Shaping a minibinder for a Vibrio GIY-YIG domain-containing protein

Let's begin with a phenylalanine. It sits in a loop of our target, a GIY-YIG domain-containing protein from Vibrio, and side chains from two helices of a 63-residue minibinder gather around it. Every structure and binding outcome here comes from a model, and none is measured.

Here is the target: MNTKQLLQSAEKQLRIADRHQPFAVNWRSNFPHGGGVYVIWESGTPVYVGETSGVHSRMGDLMRPVNHAFTKKVGIENEISDLDLLRQYISDTYQISFIGVDFGRSEIEEYLILRWRKTLINKPTTRLLKGEQYTWVEAVYQTVQE

And here is the starting binder: QPPFSPHAFQLVLLESLIARLEKRGNEKAAKEISEILRKFRESGDPNALTPDEIALLQKYARQ

This is the structural model for those sequences.
Amino acid sequence: MNTKQLLQSAEKQLRIADRHQPFAVNWRSNFPHGGGVYVIWESGTPVYVGETSGVHSRMGDLMRPVNHAFTKKVGIENEISDLDLLRQYISDTYQISFIGVDFGRSEIEEYLILRWRKTLINKPTTRLLKGEQYTWVEAVYQTVQE
Amino acid sequence: QPPFSPHAFQLVLLESLIARLEKRGNEKAAKEISEILRKFRESGDPNALTPDEIALLQKYARQ
Repeated sequence: MNTKQLLQSAEKQLRIADRHQPFAVNWRSNFPHGGGVYVIWESGTPVYVGETSGVHSRMGDLMRPVNHAFTKKVGIENEISDLDLLRQYISDTYQISFIGVDFGRSEIEEYLILRWRKTLINKPTTRLLKGEQYTWVEAVYQTVQE
Repeated sequence: QPPFSPHAFQLVLLESLIARLEKRGNEKAAKEISEILRKFRESGDPNALTPDEIALLQKYARQ
């Protein structure tokens, strides 16, 4: 398999993987301690992509807007300042899937941010937008978009 | 369609990094990464790399 096919397989796996309700009882037990890529979904639409060296720990960051940009943006956009209401809203609205991967997780995240840019609330900044190092990924990504 | 294999993806990335380091003349780094590749391939485990090994890979991937 080439790099493009492997990135496409990561995208497919994130779409078909089990989805987990945030903030349910013991919800973090579904997430590994190692590195990975995670996606926050709203009814089948990808709305946030993240990579981390510790998926289990990173899921804990979602519980407070000061610790995670996704949580902060949801609170602002829906005008929810009360923490309990914000957590309940997120728990009712979004689901999370992941893939476990330590080395190469940044490349997967960059690919997905470009791939899903129309529906993501992530900042639209990738290594491709800052330099030449991944020019081939942009060309491949544009071909997949057809 | 085979499912996503983190190990297969990481093998391709490691091979690409080694080739890039060799092309740029950084033989010491290429040798270091080649030893990590040997260990990683033999393990068959996408989680076999230590945090120090991952940090070293990231350092050279950014050069």

That phenylalanine is the target's F103, met by binder residues Q10, L13 and L14 in helix 1 and L57 in helix 3. Nearby, the binder's F4, F9 and V12 lie against the target's N-terminal helix. We compare each design with the parent, meaning the best design so far.

With Q10->N, the binder's predicted affinity for the target falls. In the parent, Q10 rests against target F103 and hydrogen-bonds to its backbone. Asparagine keeps the amide but is one carbon shorter, so it may not reach. The model cannot place this variant reliably, so that remains an inference.

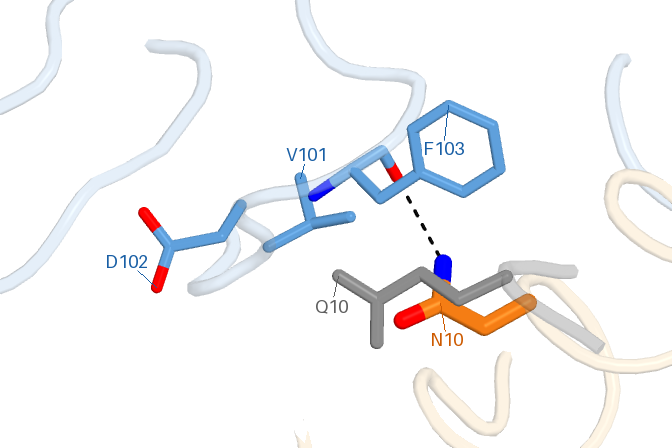
Q10->N, with the old side chain gray, the new one orange, and target V101, D102 and F103 blue. Dashes in these pictures mark polar contacts in a single prediction; the discussion ignores those that don't recur across predictions.

Our next entry, F4->L, is a large predicted regression from the parent. From the binder's opening loop, F4 nestles among target S9, A10, Q13, I99 and I108. Leucine yields no trustworthy arrangement, suggesting that this parent depends on the broad ring there.

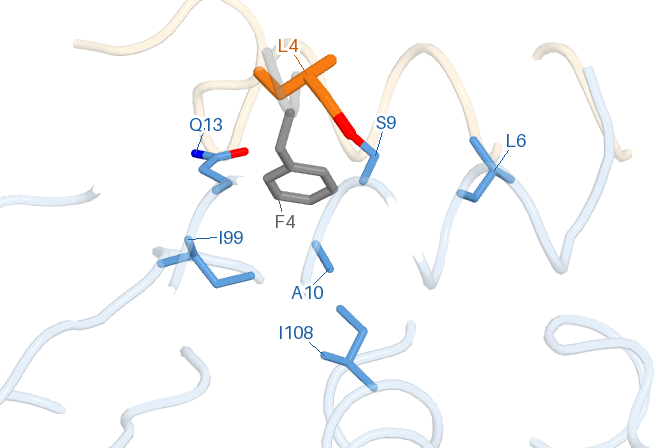
F4->L beside target S9, A10, Q13, I99 and I108.

As long as it carries L13->T, the binder is expected to track the parent closely. Leucine touches target F103 and G104, while the smaller threonine touches F103 and W136. Elsewhere, binder Q10 gains a hydrogen bond to the backbone of target D102, and binder P6 leaves target V101. The exchanges may cancel, and we keep the parent.

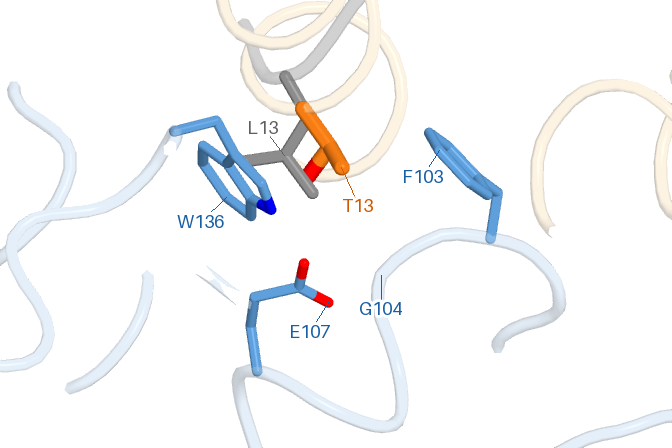
L13->T beside target F103, G104, E107 and W136.

Think of Q10->L as a major downgrade to modelled binding. Leucine is roughly glutamine's size, but its side chain cannot hydrogen-bond to the target's backbone. That is a plausible cause, though we have no dependable structure to check.

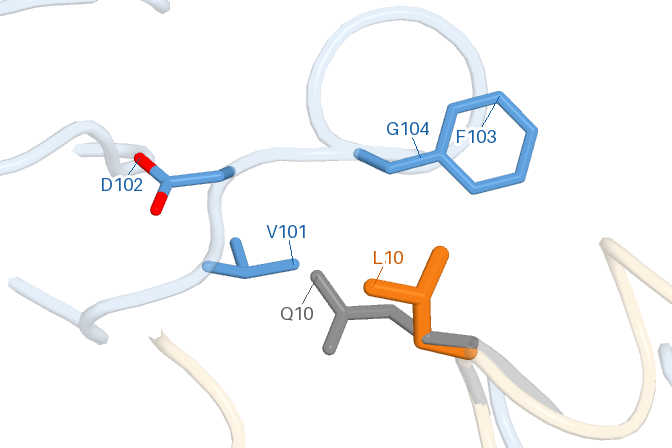
Q10->L laid onto the parent's pose, near target D102 and F103.

Our calculations indicate that F4->A strongly disfavors complex formation. A methyl group would leave most of the ring's space between the target's helix and I99 empty, and the binder's placement becomes uncertain.

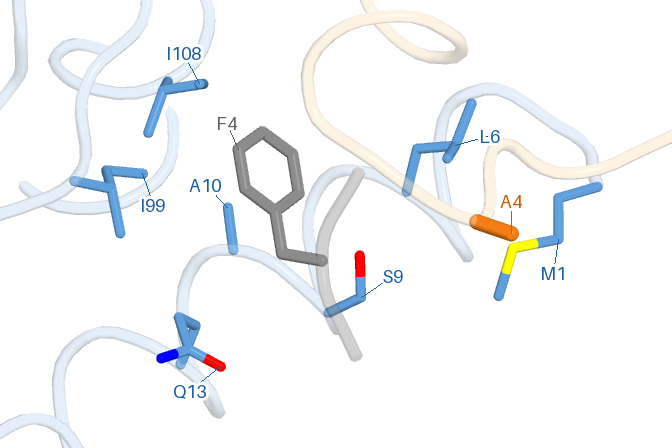
F4->A laid onto the parent's pose, near target A10, Q13 and I99.

The predicted effect of Q10->V on affinity is detrimental. Again no clear binding geometry emerges. Valine is short, nonpolar and less comfortable in a helix, so it probably lacks both the reach and the chemistry that glutamine brings to the target's loop.

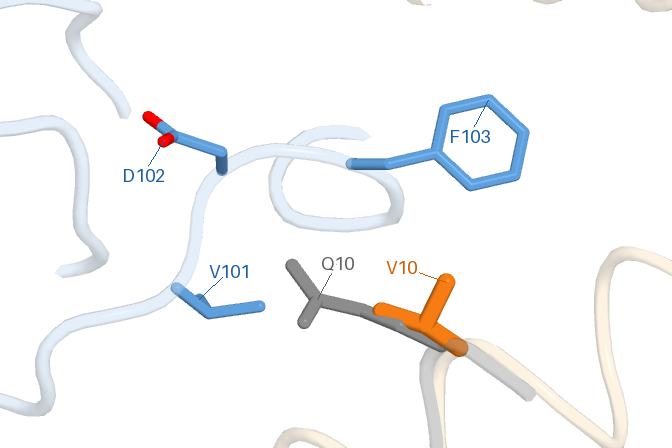
Q10->V beside target V101, D102 and F103.

With F4->V, computed affinity falls steeply, and the model cannot settle on a complex. Like leucine and alanine, valine presumably covers too little of the surface that the ring occupies. Our parent is still the starting binder.

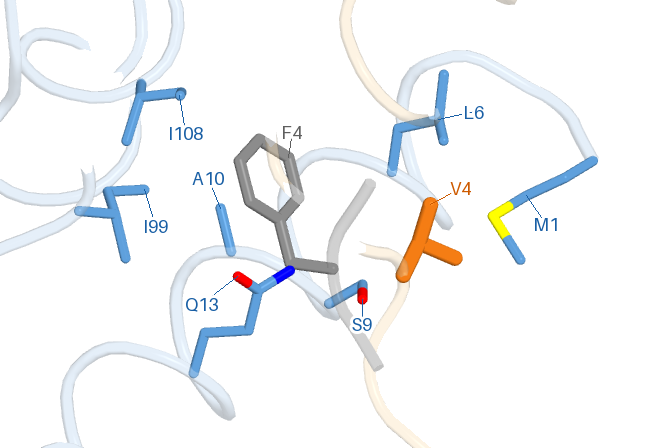
F4->V beside target S9, A10, Q13 and I99.

The entry for L13->M reads as a large predicted improvement on the parent. Methionine keeps leucine's contacts with target F103 and G104 and extends to E107. Around it, binder F9 picks up target V101 as binder P6 lets go, binder Q10 adds a hydrogen bond to the target's D102 backbone, and binder A61 meets F103. The longer, flexible side chain seems to let both helices settle around the loop. This design becomes the parent.

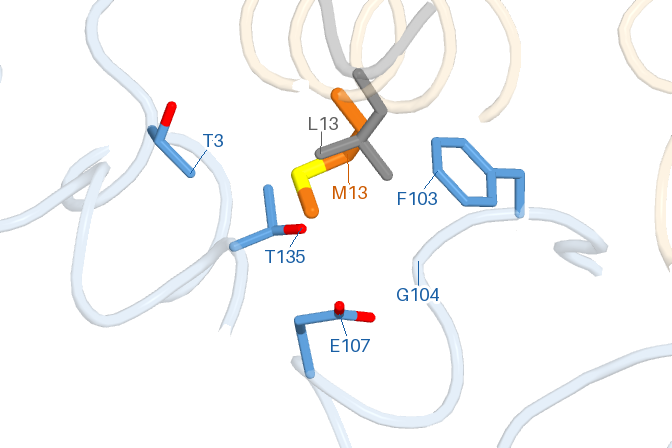
L13->M beside target T3, F103, G104 and E107.

As long as S16->N is included, the binder is predicted to outbind the parent by a wide margin. Serine, farther along helix 1, makes no consistent contact with the target. Asparagine hydrogen-bonds to target T3, probably because its longer polar side chain spans the gap. We carry N16 forward alongside M13.

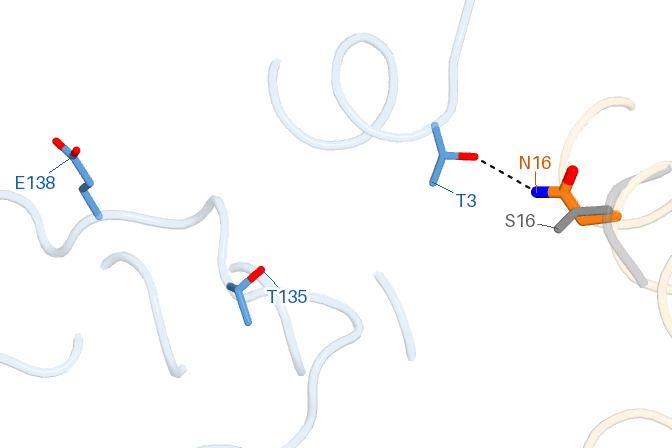
S16->N beside target T3, T135 and E138.

Think of F9->I as a severe downgrade to predicted binding. From helix 1, the ring bridges target L6, L7, V101, G104 and I108, whereas isoleucine retains only L6 and I108. Being hydrophobic is apparently not enough, since this patch also rewards breadth.

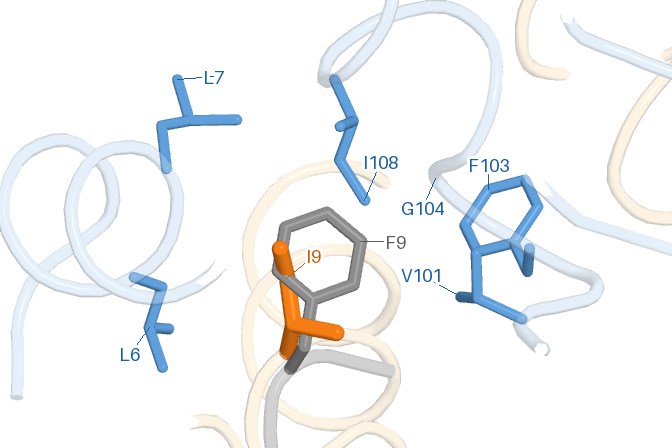
F9->I among target L6, L7, V101, G104 and I108.

Our calculations indicate that M13->N heavily disfavors the complex. Methionine lies along target F103, G104 and E107, while the asparagine variant has no reliable placement. Polar threonine does about as well as leucine in the earlier parent, so losing methionine's reach and fit is a likelier explanation than polarity alone.

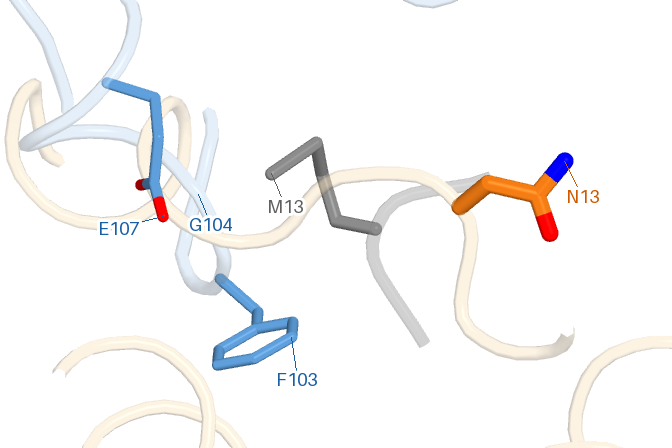
M13->N laid onto the parent's pose, near target F103, G104 and E107.

As for F4->L, now made in the parent carrying L13->M + S16->N, essentially no effect on affinity is expected. Leucine gives up the ring's packing against target S9, A10, Q13 and I99, instead touching target M1 and hydrogen-bonding to S9 through its own backbone. The backbone of binder Q1 bonds to target K12, and binder P3 meets target K12 and Q13. Meanwhile binder P2 loses target M1, and binder F9 loses target L7 and V101. The rearranged loop may compensate, so a change's cost can depend on its parent. We keep F4.

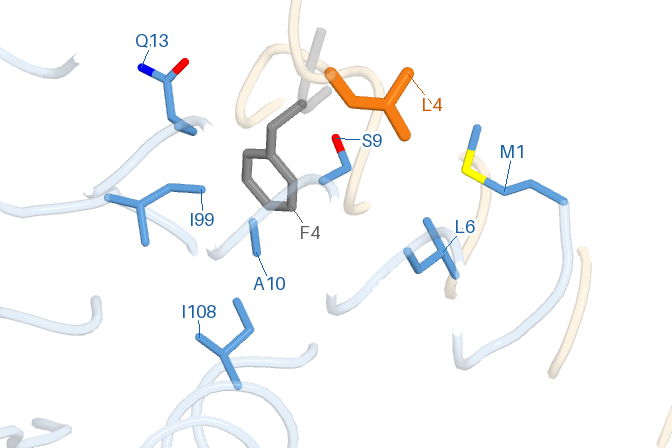
F4->L beside target M1, S9, Q13 and I99.

With L57->I, modelled affinity drops sharply. Both isomers touch target F103 from helix 3, but with isoleucine, binder A61 loses its contact with that ring. Branching nearer the backbone may disturb how the helix sits, although the contacts hardly explain so large a drop.

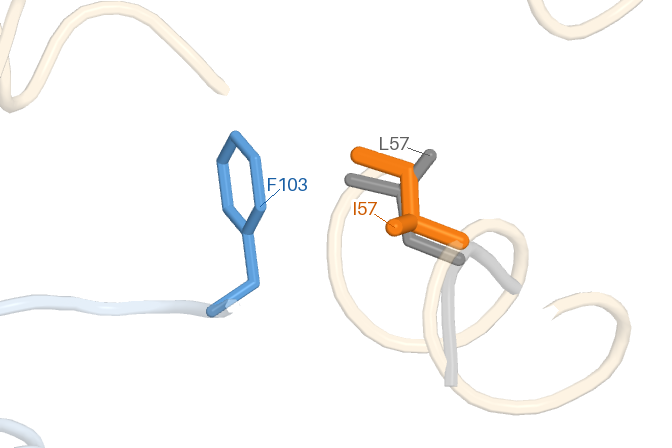
L57->I beside target F103.

We enter F4->Y as a predicted regression from the parent. Tyrosine preserves the packing against target S9, A10, Q13 and I99 and adds a hydrogen bond to the backbone of target G100. The contacts don't account for the loss. Perhaps stripping water from the hydroxyl costs more than the bond repays.

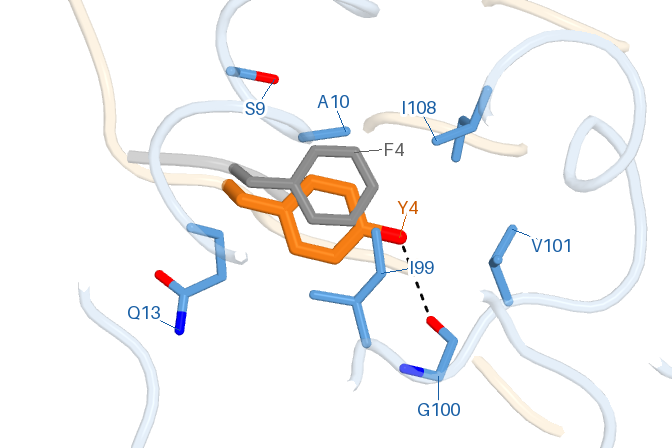
F4->Y beside target S9, A10, Q13, I99 and G100.

As long as it has F4->H, the binder is expected to fall far short of the parent. Histidine only grazes target Q13, and the binder shifts. Its P3 moves onto target M1, L6 and S9, its F9 loses target L7 and G104, and its Q10 no longer rests against target F103. A smaller, more polar ring seems poorly suited to phenylalanine's largely nonpolar niche.

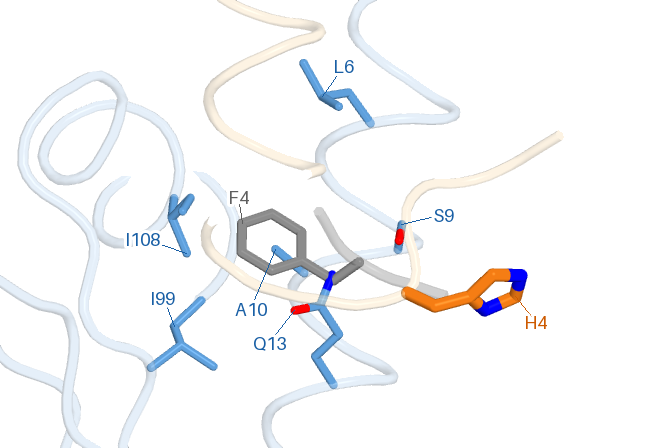
F4->H beside target S9, A10, Q13 and I99.

Think of Q58->D as an upgrade to predicted binding. Glutamine, in helix 3, only brushes target D102, F103 and R105. Aspartate forms a salt bridge with R105, and that pairing of opposite charges likely explains the gain. We keep the change.

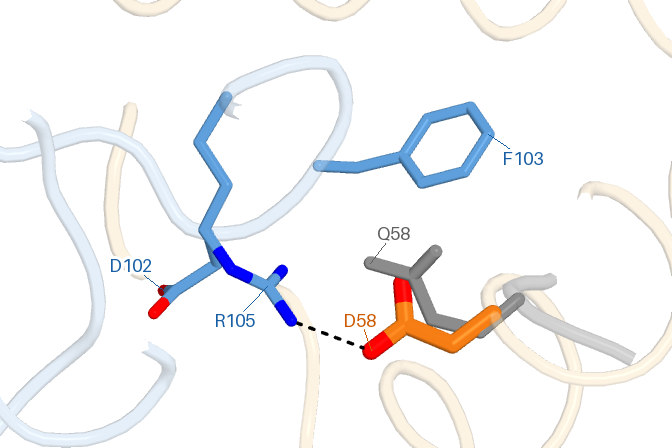
Q58->D beside target D102, F103 and R105.

The best design overall therefore carries L13->M + S16->N + Q58->D. It is predicted to bind far better than the start, and its interface is modelled with confidence.

Here is its sequence: QPPFSPHAFQLVMLENLIARLEKRGNEKAAKEISEILRKFRESGDPNALTPDEIALLDKYARQ

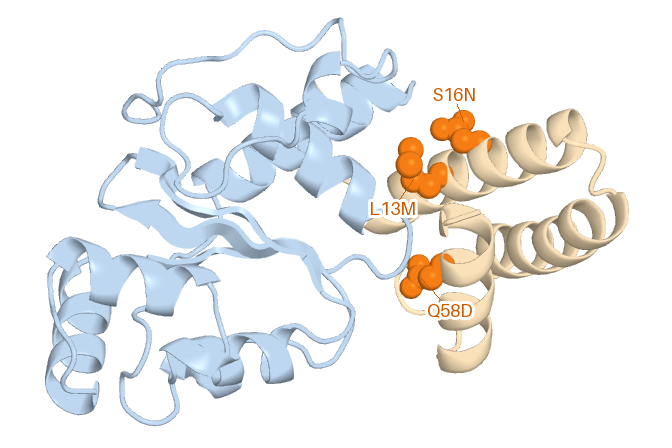
The whole final complex, with the target pale blue, the binder pale orange, and side chains that differ from the start as orange spheres.

So what does this target want? The predictions favor a nonpolar cradle for its F103, including the binder's long, flexible M13 and its L57, with Q10 hydrogen-bonding to the backbone of the target's loop. They favor phenylalanines at binder positions 4 and 9 against the target's N-terminal helix and the surface beside it. At the edges, they favor matched polar partners, binder N16 for target T3 and binder D58 for target R105.

On the binder, they argue against shortening Q10 or removing its amide, against isoleucine at 9 or 57, and against asparagine at 13. At position 4, smaller or more polar side chains are generally predicted to weaken binding, with leucine tolerated only in the parent that already carries M13 and N16.